Interviewer: A tyrosine on one of the target's strands lies against both VH and VL of our starting antibody Fv. The target is a fungal inhibitor I9 domain-containing protein.

Target: MSAKTGSYIVVFKPDTPDHVIEKAAKDVEASGGKIGHRYDSTMKGFSATVPDQVITTFQAHENLDYIEADGEVTAYAKSVGIGK

Starting design: VH: QVQLLESGGKLVKPGGSLRLSCAASGFDDDGYAMIWIRQAPGKGLEWISYIFVYNGLTIYADSLMGRFTISRDNAKNSLYLQMNSLRTEDTAVYYCARADYKIHSKGLLTGRIDHWGQGTLVTVSS VL: DIVMTQSPLSLPVTPGEPASISCRSSQSLQNSRGYSLLEWYLQKPGQSPQLLIYLASDRASGVPDRFSGSGSGTDFTLKISRVEAEDAGVYYCMQNYRFPLTFGGGTKVEIK

Backbone model:
Amino acid sequence: MSAKTGSYIVVFKPDTPDHVIEKAAKDVEASGGKIGHRYDSTMKGFSATVPDQVITTFQAHENLDYIEADGEVTAYAKSVGIGK
Amino acid sequence: QVQLLESGGKLVKPGGSLRLSCAASGFDDDGYAMIWIRQAPGKGLEWISYIFVYNGLTIYADSLMGRFTISRDNAKNSLYLQMNSLRTEDTAVYYCARADYKIHSKGLLTGRIDHWGQGTLVTVSS
Amino acid sequence: DIVMTQSPLSLPVTPGEPASISCRSSQSLQNSRGYSLLEWYLQKPGQSPQLLIYLASDRASGVPDRFSGSGSGTDFTLKISRVEAEDAGVYYCMQNYRFPLTFGGGTKVEIK
Repeated sequence: MSAKTGSYIVVFKPDTPDHVIEKAAKDVEASGGKIGHRYDSTMKGFSATVPDQVITTFQAHENLDYIEADGEVTAYAKSVGIGK
Repeated sequence: QVQLLESGGKLVKPGGSLRLSCAASGFDDDGYAMIWIRQAPGKGLEWISYIFVYNGLTIYADSLMGRFTISRDNAKNSLYLQMNSLRTEDTAVYYCARADYKIHSKGLLTGRIDHWGQGTLVTVSS
Repeated sequence: DIVMTQSPLSLPVTPGEPASISCRSSQSLQNSRGYSLLEWYLQKPGQSPQLLIYLASDRASGVPDRFSGSGSGTDFTLKISRVEAEDAGVYYCMQNYRFPLTFGGGTKVEIK
């Protein structure tokens, strides 16, 4: 099976502690992914470029809200993360 | 063509152990999870565990109190369920299944249990 | 654990008539994207379960359009617009929102 990378937005449930999100981001990096944006309290999550197979395993995360696969970061995700 | 074939179900005494196998074929990549689900005779369905094909990440129904262990042999594309300390309430048909994670038309990544094996019967009785 | 409650437990149906099955969850299954992670399965007599509906309303491949799912949050319905003899079996809802994954108790559809 060939690994293919994609761009993803990973969003966690609103009640997710920040340390859980940070660990998830580190797990992406440890698996060969690259974090794009780390979102703040208005959107619990991050964007990442990562192998497709790696990101599917995040569906098992108990705090996951959704994963959106996109070649472009959505306007919504960018607007909530623009605090930088 | 996806195929899932369970084996290893038999009669076992309470307190015993048993290892179930599921031979899988027809997977086109490793972006899937494999699943054990059981059904007691005349009863409903109960999820037992997930394992992700890519990296072996496992999740269990905690109600099983650590008595069951899911594992995979990637080279053989085989799924296993090690069952220890068996009880009469563990009597069930055990299904092997696949969770397929596909991108929905709006870009959402979703999973669904899209293939099930025929099941293997485990009977726990004195 | 999220408790899934189905009704009715048994549903006798005359061929050609509609059928409706209810599923209720003890917690919302809706993610912040607006999708409810609720699936419907059919287990025909002597067979393993098969997927009918996912994301509350999306039909799985090969599932006839007489099957439709609706609802969101905590209340869900599976409808069969015109029941056929091959539709007999036990229907289960399942939530795929939080682990452990949990199924409803089932609704047995019987053809009269």

How do they meet?

Designer: Structures and effects here all come from a prediction model's assessment of the interface, with nothing measured in a lab. Numbering is sequential along each chain. That tyrosine, target Tyr66, belongs to a strand held by CDR-H3 and CDR-L1, while the VH loops also cover a helix bearing target Gln53, Thr56 and Gln59.

Interviewer: What does VH D30E+G107E do?

Designer: It is predicted to bind far worse, with no reliable pose. Originally, VH Asp30 hydrogen-bonds to target Gln53, and VH Gly107 pairs backbones with target Ala69. Either mutation could disturb those bonds.

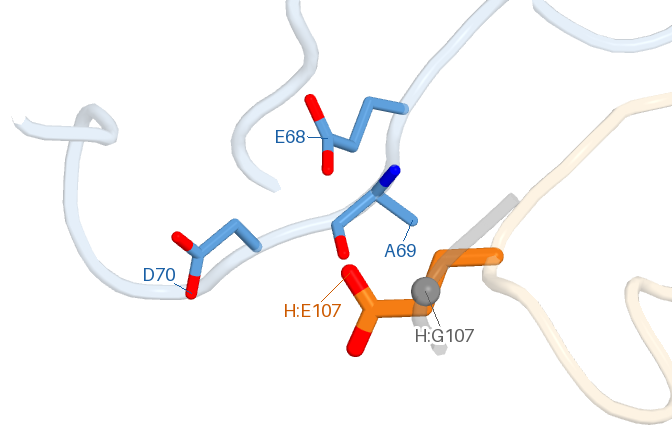
VH G107E overlaid on the earlier pose, with the old side chain gray, the new orange, and target Glu68, Ala69 and Asp70 blue. Throughout, dashed lines are the polar contacts of just the one model drawn; the description keeps to bonds found in a majority of the models.

Interviewer: And VH L57F+G107I?

Designer: Predicted binding is worse, and the placement uncertain. VH Leu57 only grazes target Thr57 and Ala60. A branched side chain at VH 107 may crowd the strand, though its effect isn't isolated.

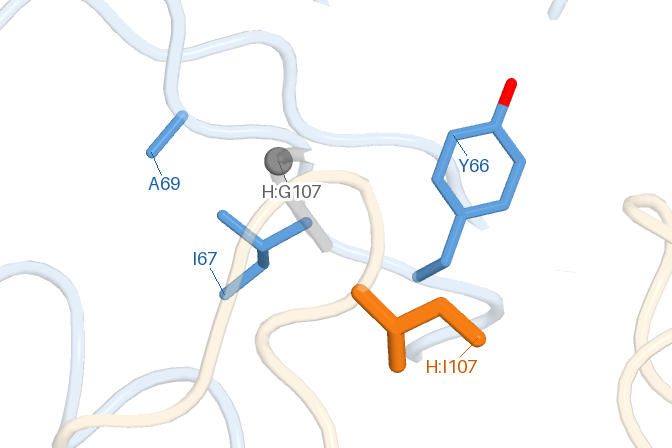
VH G107I overlaid on the earlier pose beside target Tyr66, Ile67 and Ala69.

Interviewer: What about VH D30T+L109Q?

Designer: This candidate is predicted to bind far worse and has no dependable pose. VH Leu109 normally nestles against target Ile55, Thr56, Gln59 and Ile67. Polar glutamine plausibly suits that partly greasy patch poorly, and the bond from VH Asp30 may also suffer.

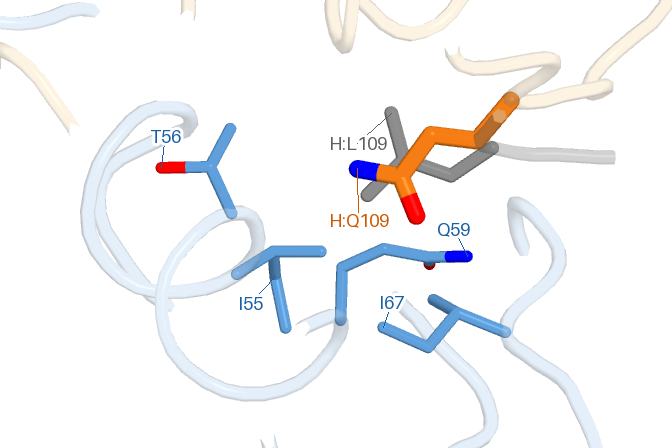
VH L109Q with target Ile55, Thr56, Gln59 and Ile67.

Interviewer: How does VH D29Y+L57F with VL S32V+R98K fare?

Designer: Far worse binding is predicted, without a trustworthy structure to explain it. Valine lacks the hydroxyl that VL Ser32 offers target Asp65, but that is just one possible cause among four mutations.

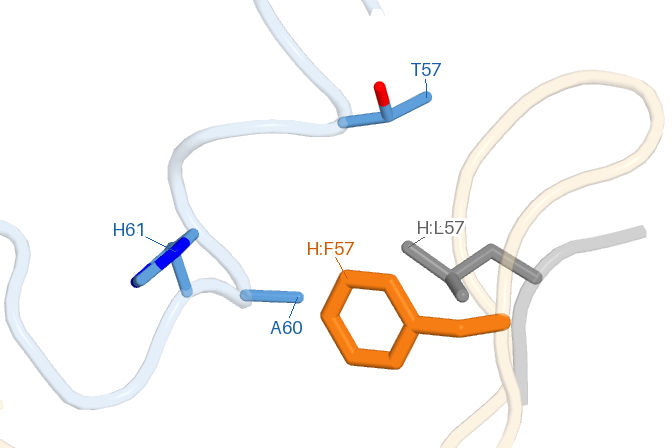
VH L57F overlaid on the earlier pose near target Thr57, Ala60 and His61.

Interviewer: And VH N55L with VL R98M?

Designer: The pair is predicted to bind far worse. VH Asn55 skims target Thr57, and VL Arg98 rests against target Lys13 despite their shared positive charge. Removing that repulsion sounds helpful, but the new pose is unresolved and the loss unexplained.

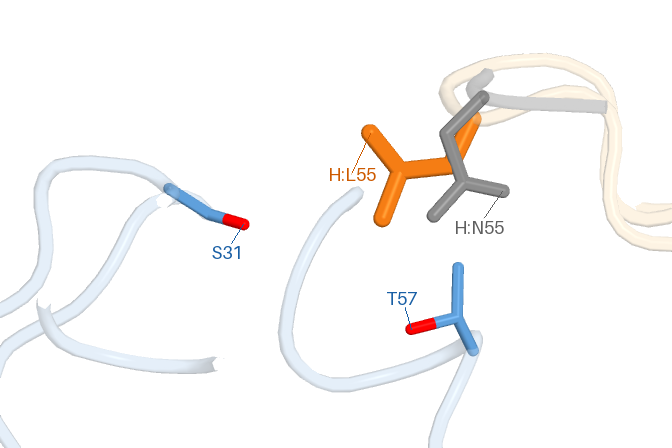
VH N55L near target Ser31 and Thr57.

Interviewer: What happens with VH K106S+G111F, both in CDR-H3?

Designer: It is predicted to bind better and replaces the start as the incumbent. VH Ser106, like the lysine, hardly reaches target Glu68. VH Phe111 lies against target Thr56 and Gln59, where glycine has no steady contact. The ring probably fills empty space, although VH Leu109 loses target Ile55.

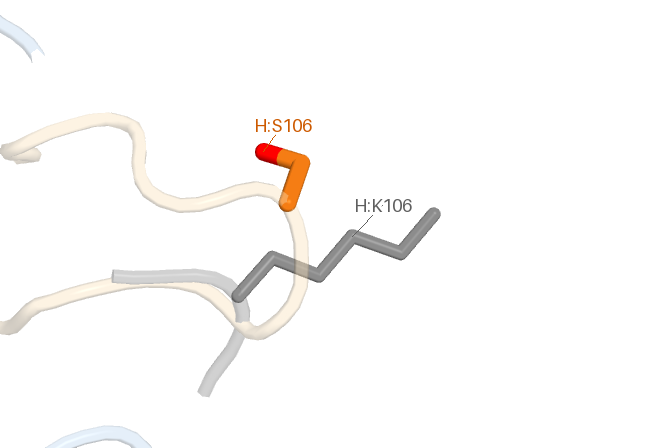
VH K106S, with no target residue near enough to draw.

Interviewer: From there, VH N55S+L57D+Y101T+F111A?

Designer: That is predicted to bind worse. VH Ser55 meets target Thr57 and VH Thr101 hydrogen-bonds to target Gln59, but VH Ala111 retains little of the ring's packing, and VH Asp30 loses its bond to target Gln53. The losses seem to outweigh the gains.

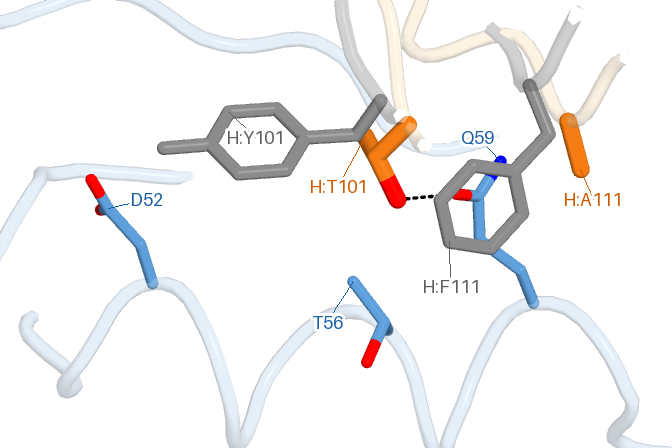
VH Y101T+F111A with target Asp52, Thr56 and Gln59.

Interviewer: And VH I103L+G107I?

Designer: Binding is predicted to be worse. The pose shifts, and VH 103 leaves target Ala69 for Ile82 and Gly83. The backbone bond to target Ala69 passes from VH 107 to VH Ser106, suggesting that the loop slips along the strand.

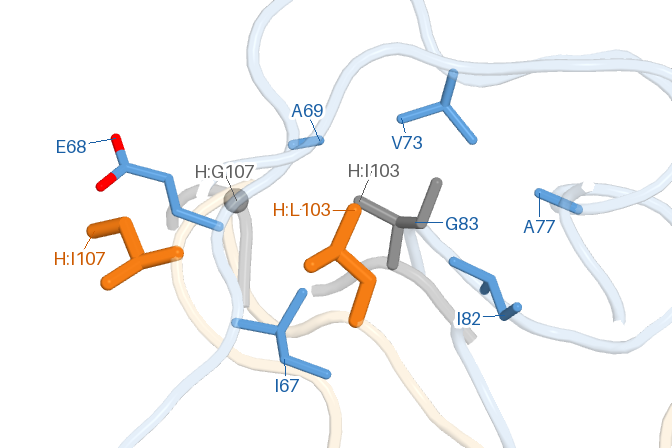
VH I103L+G107I with target Ile67, Glu68, Ala69, Ile82 and Gly83.

Interviewer: What of VH I59V+I103S?

Designer: It is predicted to bind about equally well, so the incumbent stays. Both smaller side chains give up packing, on target Ala60 and Ala69 respectively. Neighbours may compensate: VH Leu57 covers target Ala60, and VH Tyr101 reaches target Gln59 and Ile67.

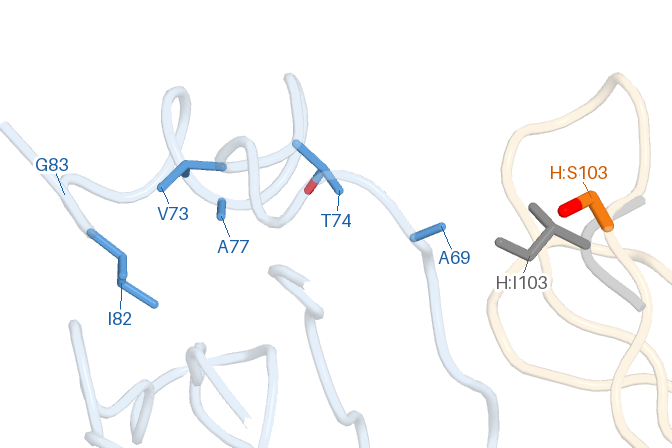
VH I103S near target Ala69, Val73 and Ile82.

Interviewer: How about VH F52L+Y101F?

Designer: Better binding is predicted, making this the incumbent. In a shifted pose, VH Leu52 in CDR-H2 keeps target Thr56 and Thr57 but releases Ala60. VH Phe101, lacking the hydroxyl, adds packing against target Gln59, and VH Asn55 hydrogen-bonds to target Thr57. Trimming these side chains may seat the helix more comfortably.

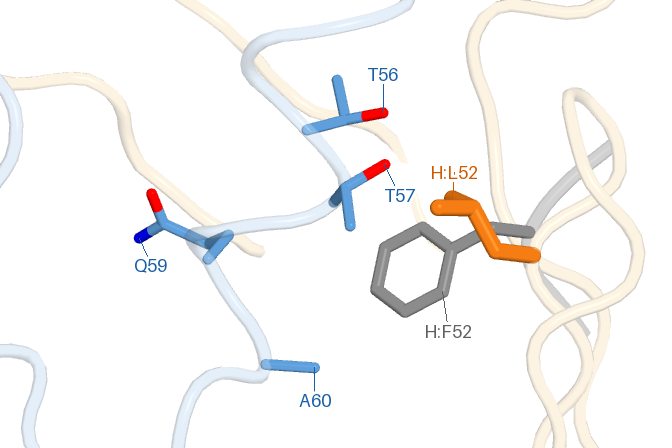
VH F52L with target Thr56, Thr57, Gln59 and Ala60.

Interviewer: And VH D28T+G31A+A99N+F101H?

Designer: This candidate is predicted to bind better, and all four mutations carry forward. VH Ala31 in CDR-H1 now rests on target Asp52 and Gln53. VH Asn99 and the unchanged VH Tyr50 hydrogen-bond to target Gln59, while VH Leu109 trades that residue for target Ile55. VH His101 stays against target Thr56, and VH Thr28 has no lasting contact. Polar partners for the glutamine plausibly help, but no mutation earns sole credit.

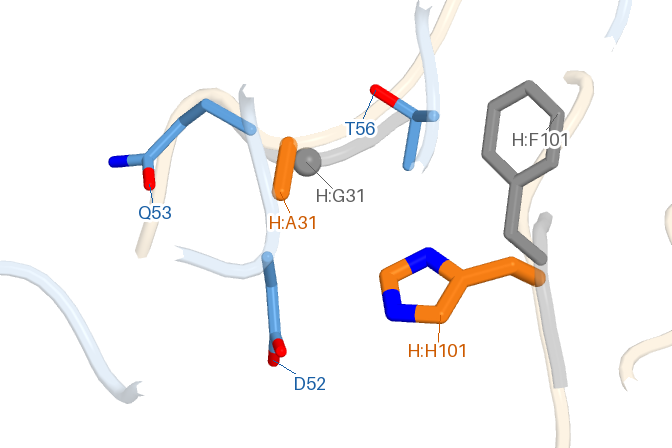
VH G31A+F101H near target Asp52, Gln53 and Thr56, with the old binder overlaid on the new pose.

Interviewer: What does VH L52I+L109E give?

Designer: Far worse predicted binding, and no credible pose. Glutamate would put a charge against target Ile55 and Ile67, which is probably costly. Isoleucine's different branching at VH 52 could also matter.

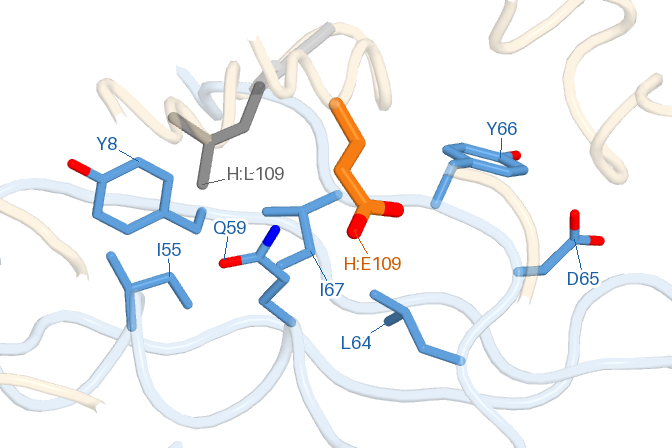
VH L109E overlaid on the earlier pose near target Tyr8, Ile55, Gln59 and Ile67.

Interviewer: And VH A31G+F111G?

Designer: With both glycines restored, it is predicted to bind far worse. Packing against the helix fades at both positions, the pose moves, and VH Asp30, Tyr50 and Asn99 lose their hydrogen bonds to the target. The packing may hold those polar groups in place.

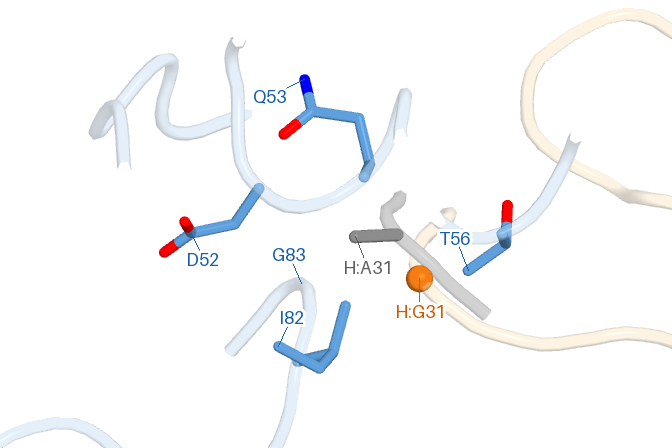
VH A31G with target Asp52, Gln53 and Thr56.

Interviewer: What about VH L52A+L109G?

Designer: The prediction is far worse binding, with the geometry unsettled. Shrinking both leucines presumably strips nonpolar contact from target Thr56 and Thr57, and from target Ile55 and Ile67.

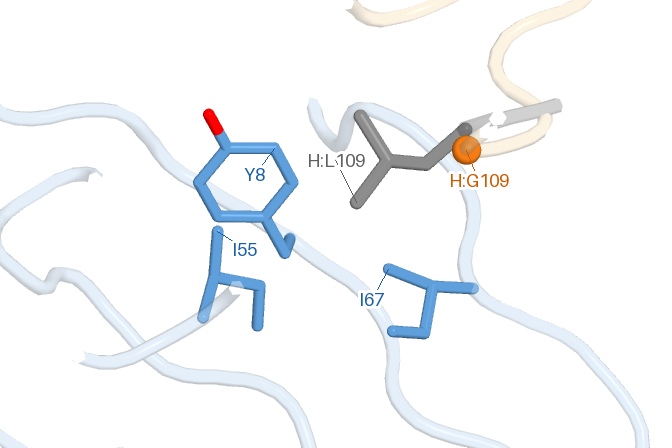
VH L109G overlaid on the earlier pose beside target Tyr8, Ile55 and Ile67.

Interviewer: And VH N99E+G107W+F111Y with VL S32L?

Designer: It is predicted to bind far worse. VH Trp107 keeps the backbone bond to target Ala69. VH Tyr111 hydrogen-bonds to target Gln59 but leaves Thr56, while VH Glu99 and Tyr50 no longer bond to that glutamine. VL Leu32 gains target Pro14 but forfeits the side-chain bond to Asp65. The blame can't be apportioned.

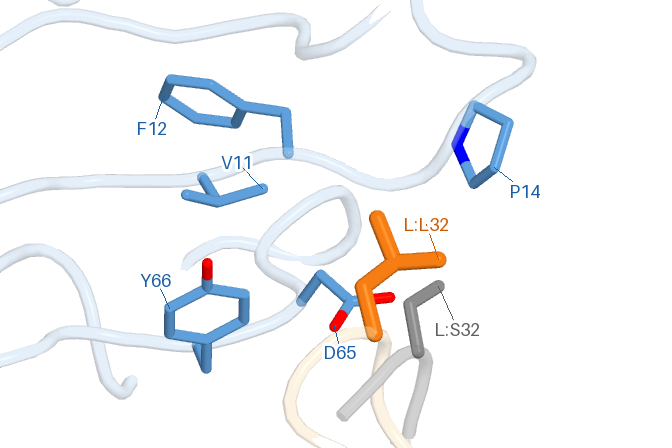
VL S32L with target Pro14, Asp65 and Tyr66.

Interviewer: Which design comes out best?

Designer: The incumbent, VH D28T+G31A+F52L+A99N+Y101H+K106S+G111F with VL unchanged. It is predicted to bind far better than the start, with a confidently modelled interface.

Its sequence: VH: QVQLLESGGKLVKPGGSLRLSCAASGFTDDAYAMIWIRQAPGKGLEWISYILVYNGLTIYADSLMGRFTISRDNAKNSLYLQMNSLRTEDTAVYYCARNDHKIHSSGLLTFRIDHWGQGTLVTVSS VL: DIVMTQSPLSLPVTPGEPASISCRSSQSLQNSRGYSLLEWYLQKPGQSPQLLIYLASDRASGVPDRFSGSGSGTDFTLKISRVEAEDAGVYYCMQNYRFPLTFGGGTKVEIK

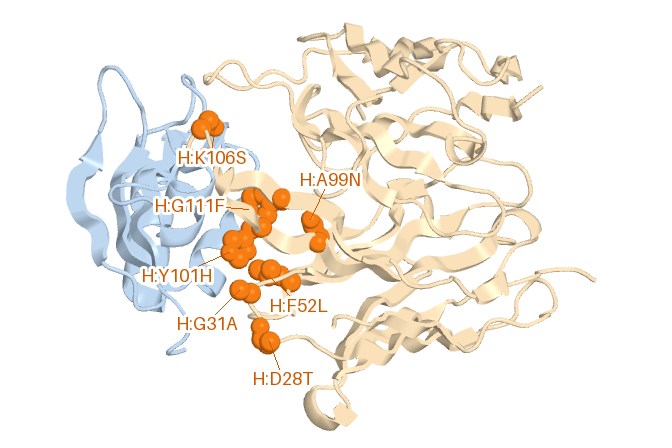
The final complex, with the target pale blue, the binder pale orange and side chains differing from the start as orange spheres.

Interviewer: So what does this target want?

Designer: Along the strand, the predictions favor backbone pairing from VH Gly107 and Leu109, with the leucine covering target Ile55 and Ile67. VL Ser32 supplies a hydroxyl to target Asp65, and VL Arg33, never varied, a salt bridge to target Glu68.

Along the helix, they favor packing from small VH Ala31, aliphatic VH Leu52 and aromatic VH Phe111, with VH Asn99 and Tyr50 as polar partners for target Gln59.

Since the mutations come in groups, each preference is an inference. The predictions argue against enlarging VH 107, making VH 109 polar or tiny, shrinking VH 111, and making VL 32 hydrophobic.